Q: A phenylalanine sits on a loop of the target, the probable chemoreceptor glutamine deamidase CheD from Pirellulaceae, and a 68-residue minibinder gathers around it.

The target: MLLAEAAPTTGQTHSVGMGQIVLTQAPHTLNSVLGSCVGVALHHPRYEVAILAHVVLPNSQGKAGTPGKFADTAIPELLQQLARAGVPAAGIVARIAGGSNMFGAATGPMQIGEHNIAAVEEALAKARIRIIGKHVGGSKGRRVIVHPTNGNLIVEVVGQPLTTL

The starting binder: MKPTKEELEEMIEKLEEALEEDIPETLFDEIGYMLFGDDEKAFDKFLAQYSGEELAKKVIKYLKEKLK

Co-folded model of the target and the binder:
């Protein structure tokens, strides 16, 4: 006994924190706030599912733990969660954002943002996933929202117009 | 390994700016690394149990104490 439209359904936005991976479906969205971390969103255009990883560091160096924290472990985990949700790997595309270097002086943390971008791109290439949108680098933080309906990743930088990837 | 006085001052300045812009979380991974390096347990503890705004305020207070 299914109630047709028993109550209006409004989408919730689910935060994806540092090192987390969250999968969602329409009408819900995913969001993150990104500095030197890289947000990796995967989407298959025939499925209204999105998944977002908040990657913190480039390489696990074989450490066990939270797979979403490292670029090398996050991409395989993203694909595994999509597969468990019934989304085939063929046709999956990626959108990425973040990887800023907020400390620009020579005394900064050794360009963690650039290293994260490179590691994410390497891991996606290894998985044969095409990147169809990038908003990376620079010196400013970003807010992102991922929409599972079409896979769009909306990027907000304070004081700038929104960018849609 | 230990942040210089100049690095501590820069962390404070940027955290205060990011609080004003309502995006302090953008600095947590870099500051965490600068304070704790590769120490994953200290880093996770640093992030645990506070909102972005509350954590930023606690970190600013901690950094200012280190400068005294």
């Amino acid at each position: 006994m299914l109630l047709a439209e028993a109550a209006p359904t409004t989408g919730q936005t689910h935060s994806v924190g540092m090192g987390q991976i969250v999968l969602t479906q329409a009408p819900h969205t995913l969001n993150s706030v990104l500095g030197s971390c890289v947000g990796v969103a995967l989407h298959h255009p025939r499925y209204e599912v999105a998944i977002l990883a908040h990657v913190v560091l480039p390489n696990s160096q074989g450490k066990a733990g939270t797979p979403g924290k490292f670029a090398d472990t996050a991409i395989p985990e993203l694909l595994q969660q999509l597969a468990r949700a019934g989304v085939p790997a063929a046709g999956i595309v990626a959108r990425i954002a973040g990887g800023s270097n907020m400390f620009g002086a020579a005394t900064g943390p050794m360009q963690i943002g650039e290293h994260n971008i490179a590691a994410v791109e390497e891991a996606l290439a290894k998985a044969r996933i095409r990147i169809i949108g990038k908003h990376v680098g620079g010196s400013k933080g970003r807010r992102v929202i991922v929409h599972p309906t079409n896979g769009n990743l909306i990027v907000e930088v304070v004081g700038q117009p929104l960018t849609t990837l | 390994m230990k942040p210089t006085k100049e690095e501590l001052e820069e962390m404070i300045e940027k955290l205060e700016e990011a609080l004003e812009e309502d995006i302090p979380e953008t600095l947590f991974d870099e500051i965490g690394y600068m304070l704790f390096g590769d120490d994953e347990k200290a880093f996770d503890k640093f992030l645990a149990q506070y909102s972005g705004e509350e954590l930023a305020k606690k970190v600013i207070k901690y950094l200012k104490e280190k400068l005294k």

How do they meet?

A: All structures and binding effects here are computed, not measured. The binder's first two helices surround that phenylalanine, F103, and its neighbor M102. The loop between the helices lies by target R143, while the third helix reaches target M18 and K69. Each mutant is made from the best design so far, the parent, and compared with it.

Q: Is the D29→K + L47→A mutant a weaker or stronger partner for the target?

A: Far weaker, the predictions say, with no reliable pose. In the parent's second helix, D29 hydrogen-bonds to target S36 and the backbone of S36 and C37; in the third, L47 rests on target M18. Lysine may be too long for its slot, and alanine offers less nonpolar surface, but the effects can't be separated.

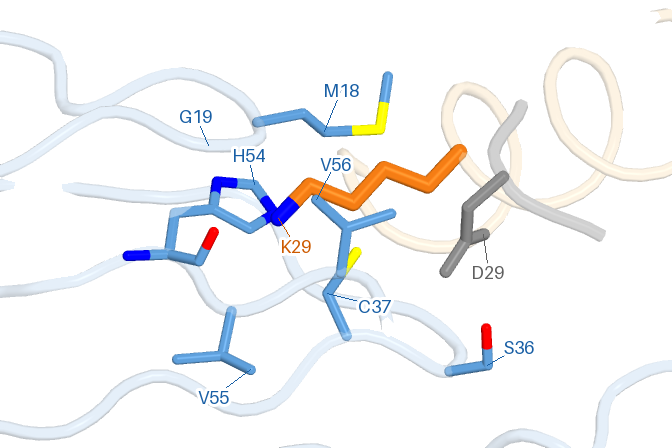
D29→K is laid onto the parent's pose near target M18, S36 and C37, with the old side chain gray, the new one orange and target residues blue. In every panel, a dashed line is a polar contact in that particular model; the description keeps to bonds found in a majority of the models.

Q: I only have budget for mutants that improve binding. Does E40→D qualify?

A: It doesn't; predicted binding is flat, so the parent stays. The third helix's E40 forms a salt bridge with target K69, while the shorter aspartate only grazes target L57. That bridge seems dispensable, perhaps because binder D44 also pairs with K69.

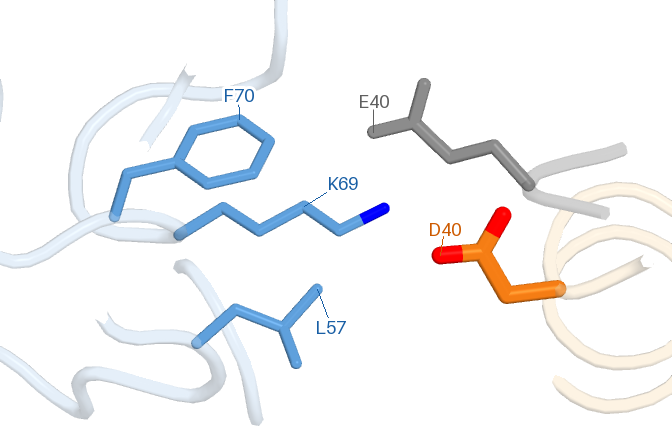
E40→D is shown with target L57, K69 and F70.

Q: Does D29→Y undermine what the parent already does well?

A: Yes, severely, in the prediction. The aspartate's hydrogen bonds to target S36 and C37 give way to no dependable arrangement at all. Lost bonds or crowding by the ring could be responsible.

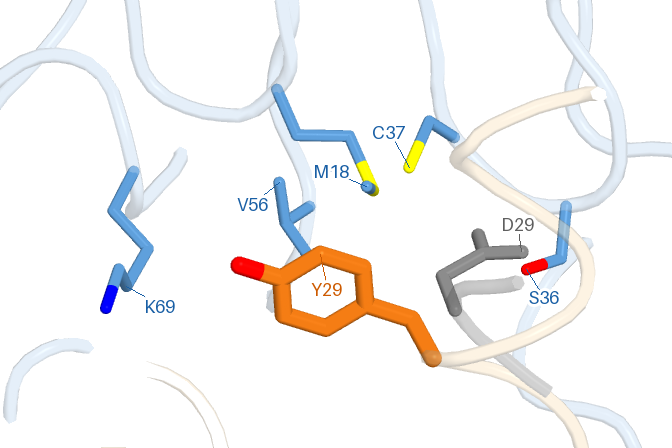
D29→Y is shown with target M18, S36, C37 and V56.

Q: Does E30→K + F43→I make a weaker or stronger partner?

A: Much weaker, by prediction, and it finds no settled pose. E30, in the second helix, lies against target S36, M102, F103 and P109 and hydrogen-bonds to the M102 backbone. F43, in the third, only brushes target V56. Reversing so central a charge is a plausible cause, though replacing F43 could also disturb the binder's fold.

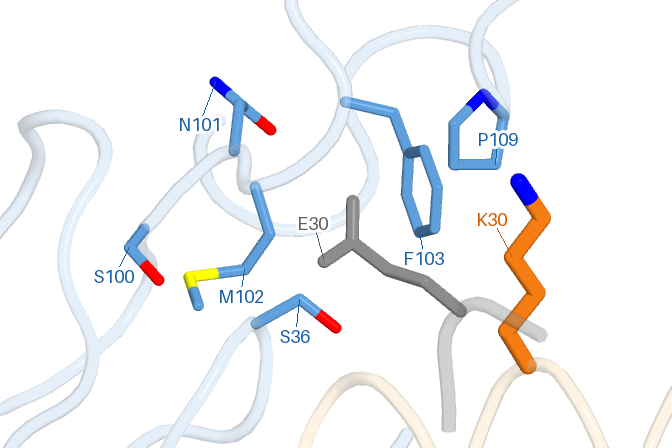
E30→K is laid onto the parent's pose beside target S36, M102 and F103.

Q: Would E9→K + I23→M earn a place in my budget?

A: It would; predicted binding goes up, and this becomes the parent. Position 9, in the first helix, has no lasting target contact either way. In the loop, I23 touches target R143, whereas methionine also reaches V33, E156 and V158. Its long, flexible chain probably suits that strand surface, though neither edit is tested alone. Binder D29 meanwhile loses its bonds to the target backbone.

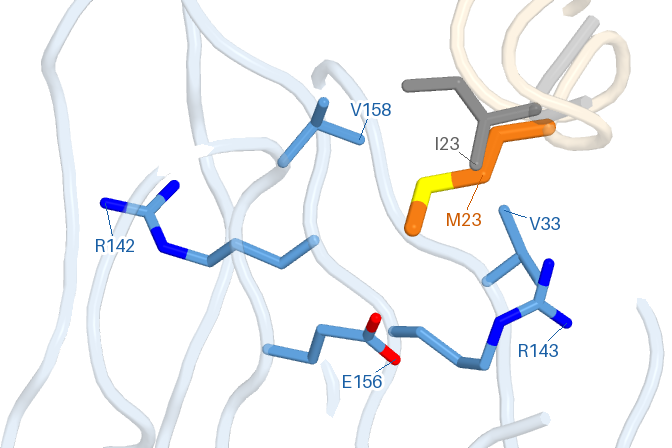
I23→M is shown with target V33, R143, E156 and V158.

Q: Does F28→I undercut the new parent?

A: Yes, modelled binding falls. In the second helix, isoleucine sits more firmly against target M18 than phenylalanine does, and D29 regains its backbone bonds. However, binder E7 and M34 lose target T107, and M34 also loses P109. The branched side chain may shift the helices, gaining locally at a cost elsewhere.

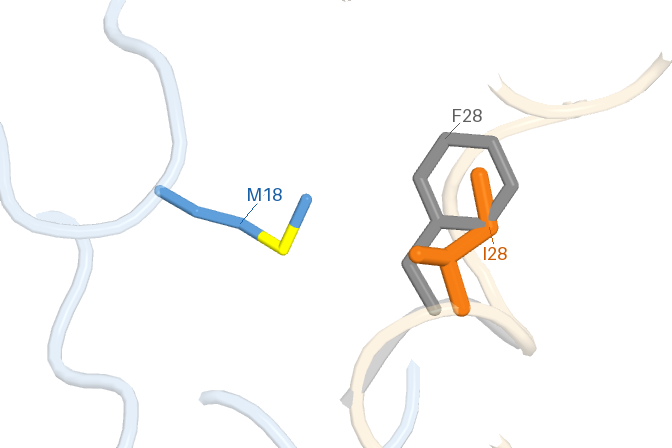
F28→I is shown with target M18.

Q: Is T26→A weaker or stronger?

A: Stronger, the predictions suggest, and it becomes the parent. Threonine at this second-helix position touches target L34 and G141; alanine meets M102 instead. A small side chain that favors helices may let the binder settle closer to that loop.

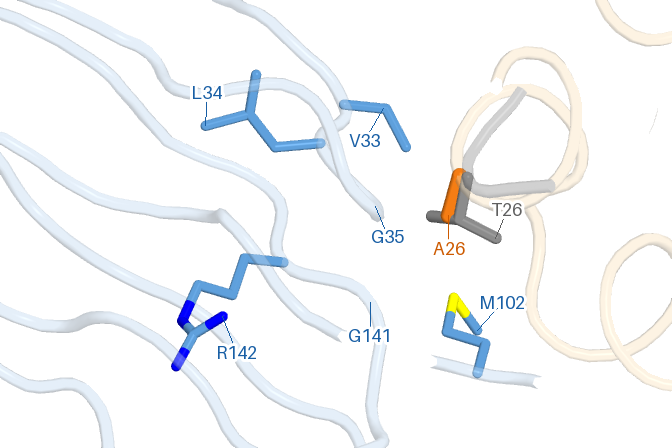
T26→A is shown with target L34, M102 and G141.

Q: Is E21→I + E30→Y worth paying for?

A: No; predicted binding goes down. Position 21, in the first helix, touches target V158 either way. Tyrosine at 30 keeps target F103 and reaches M110, but gives up S36, N101 and M102, including the backbone hydrogen bond. That loss may matter, although the edits share the result.

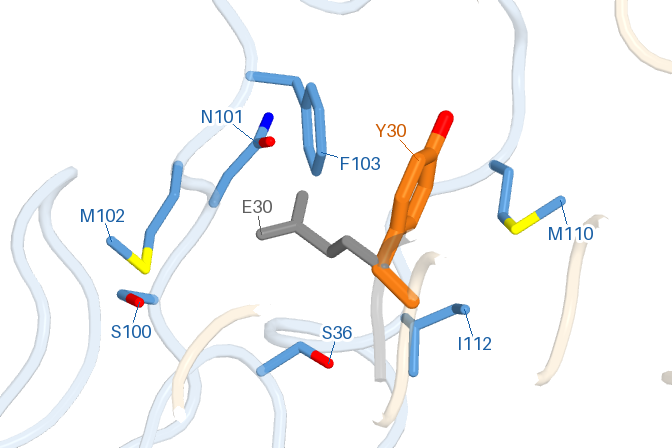
E30→Y is shown with target S36, M102, F103 and M110.

Q: Does M23→K undermine the parent's hold?

A: Yes, drastically: the prediction yields no trustworthy pose. Methionine spans target V33, R142, R143, E156 and V158. Lysine is similarly long, but it presumably brings an unwelcome positive charge among valines and arginines.

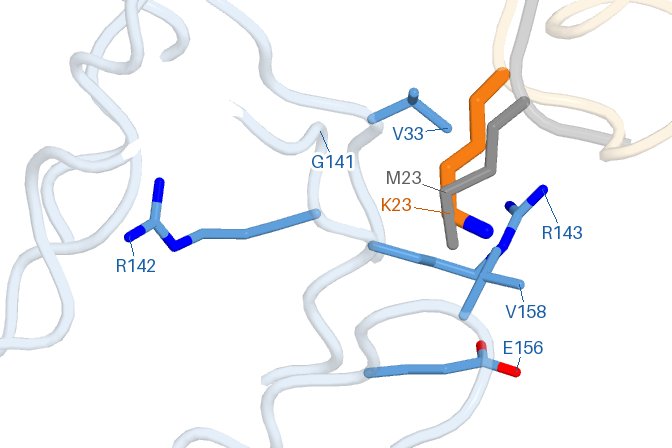
M23→K is shown with target V33, R142, R143, E156 and V158.

Q: Which way does E7→N + A26→Y move binding?

A: Far down, as computed. Position 7, in the first helix, nearly lets go of target T107. Tyrosine at 26 trades target M102 for V33, G141, R142 and V158, while binder M23 loses R142 and E156, and binder D22 loses its backbone bond to R143. The ring seems to displace the binder's loop, though E7→N may contribute.

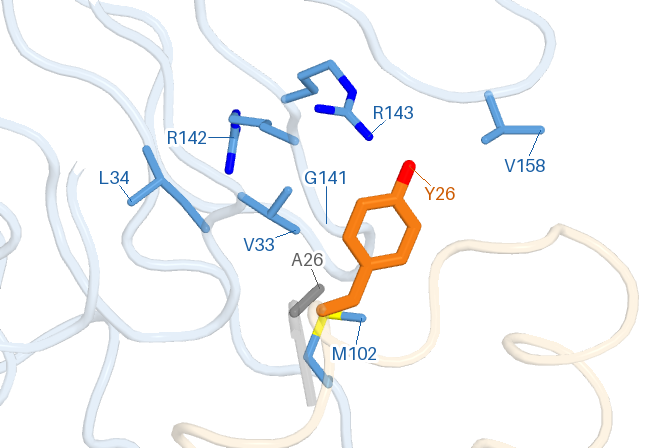
A26→Y is shown with target V33, M102, G141, R142 and V158.

Q: Does D29→A make the cut?

A: It does; predicted binding rises, making this the parent. Aspartate touches target M18 and C37 and hydrogen-bonds to S36. Alanine only skims these and V56, yet binder F43 gains target K69 and binder L47 gains V56. Given the lysine and tyrosine mutants, this spot probably needs a small side chain more than a hydrogen bond. Alanine also avoids the cost of burying a charge.

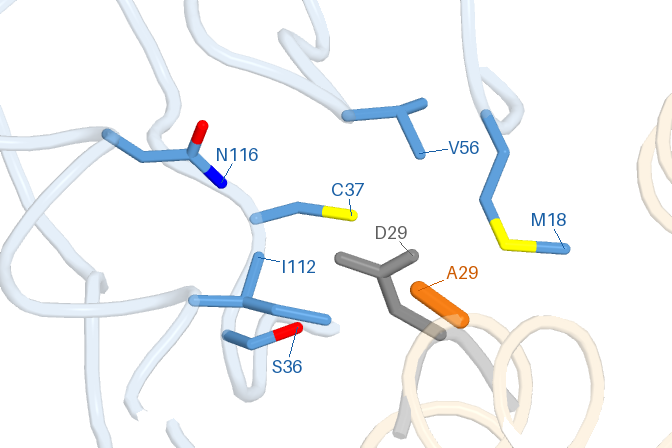
D29→A is shown with target M18, S36, C37 and V56.

Q: Does D22→V erode what this parent does well?

A: Yes, modelled binding drops. Valine keeps the loop's backbone hydrogen bond to target R143 but cannot form aspartate's salt bridge with it. The charge pairing probably contributes in its own right.

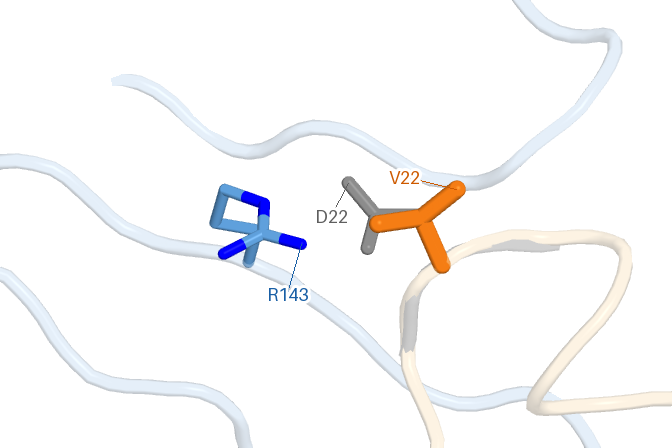
D22→V is shown with target R143.

Q: Is P24→A + E30→Q a weaker or stronger partner?

A: Weaker, it appears from the prediction. Position 24, at the start of the second helix, makes no steady target contact as either residue. Glutamine at 30 keeps target F103 and the M102 backbone bond and adds a bond to N101, but fits less closely against S36 and M102. Either glutamate's charge or proline's rigidity may be missed; the contacts don't settle it.

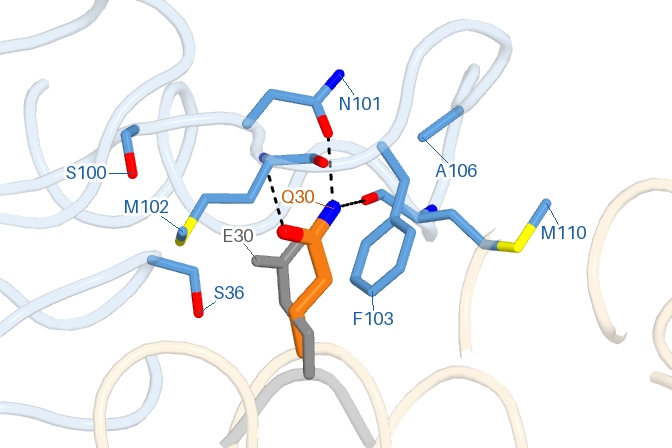
E30→Q is shown with target S36, N101, M102 and F103.

Q: Should my budget stretch to Y50→L?

A: No; predicted binding is about level, and the parent stays. Tyrosine, in the loop after the third helix, rests on target G17, while leucine makes no lasting contact. This peripheral touch apparently adds little.

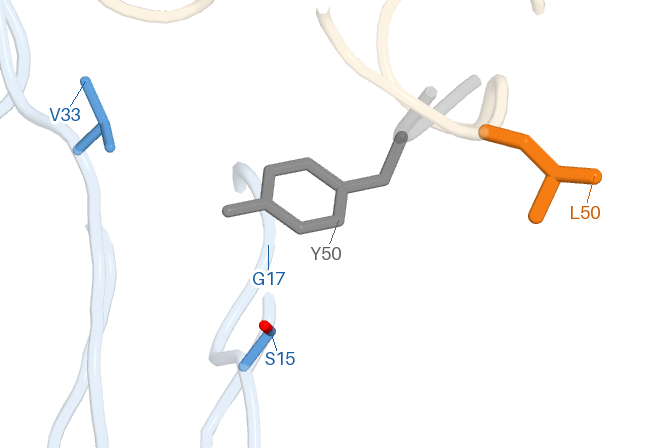
Y50→L is shown with target S15, G17 and V33.

Q: Does K14→I compromise the parent?

A: Yes, heavily, in the model. From the first helix, lysine touches target F103 and hydrogen-bonds to the M102 backbone. Isoleucine keeps F103 but has no polar tip to make that bond, and binder E10 slips off F103. The bond probably helps hold the target's loop in place.

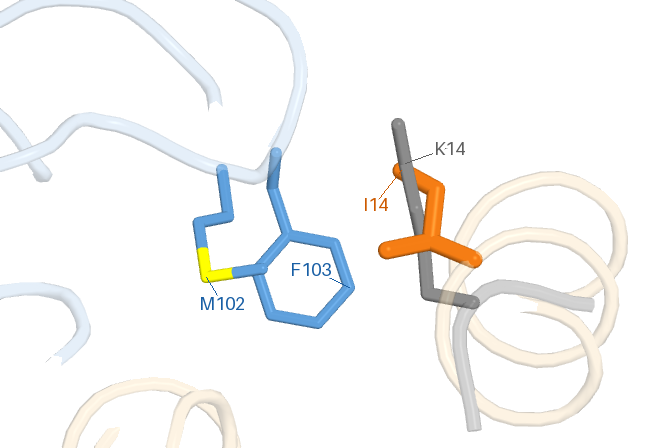
K14→I is shown with target M102 and F103.

Q: Is E10→Y weaker or stronger?

A: Far weaker, the computation indicates. Glutamate, also in the first helix, touches target F103 and hydrogen-bonds to the G104 backbone. Tyrosine keeps F103 and reaches T107, but that bond disappears, as does binder K14's bond to M102. Extra ring surface seems a poor exchange for polar anchoring.

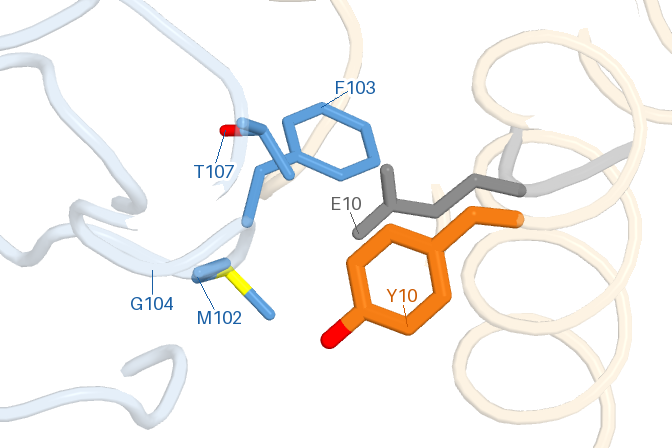
E10→Y is shown with target M102, F103, G104 and T107.

Q: Which design comes out best?

A: The one carrying E9→K + I23→M + T26→A + D29→A. It is predicted to bind far better than the start, with a confidently modelled interface.

Its sequence: MKPTKEELKEMIEKLEEALEEDMPEALFAEIGYMLFGDDEKAFDKFLAQYSGEELAKKVIKYLKEKLK

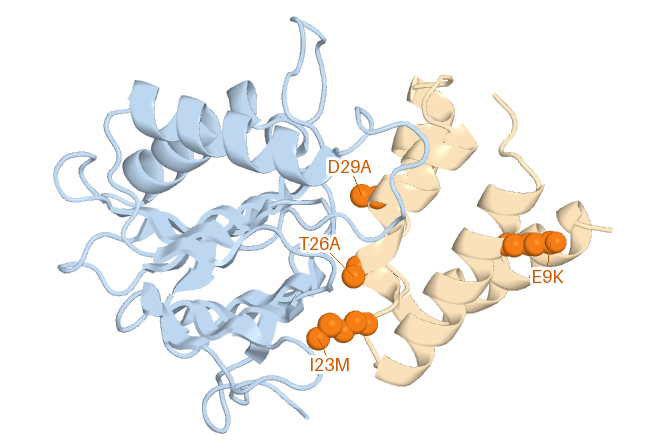
The final complex has the target in pale blue, the binder in pale orange and side chains that differ from the start as orange spheres.

Q: What does this target want from a binder?

A: The predictions favor enclosing target F103 with nonpolar side chains, here M11, L27, I31 and M34, while polar E10, K14 and E30 hydrogen-bond to the backbone of its loop. The case for E30 is less direct, since it only changes alongside other edits.

On the target's strands, they favor a flexible, uncharged methionine at binder position 23 and an acidic residue at 22 facing target R143. Positions 26 and 29 do best with alanine, and 28 prefers phenylalanine to isoleucine. Binder F43 and L47 cover the nonpolar patch of target M18, V56 and L57, while 40 and 50 tolerate the edits tried.

They argue against bulk at 29 and probably 26, a positive charge at 23, and trading the polar anchors at 10 and 14 for nonpolar surface.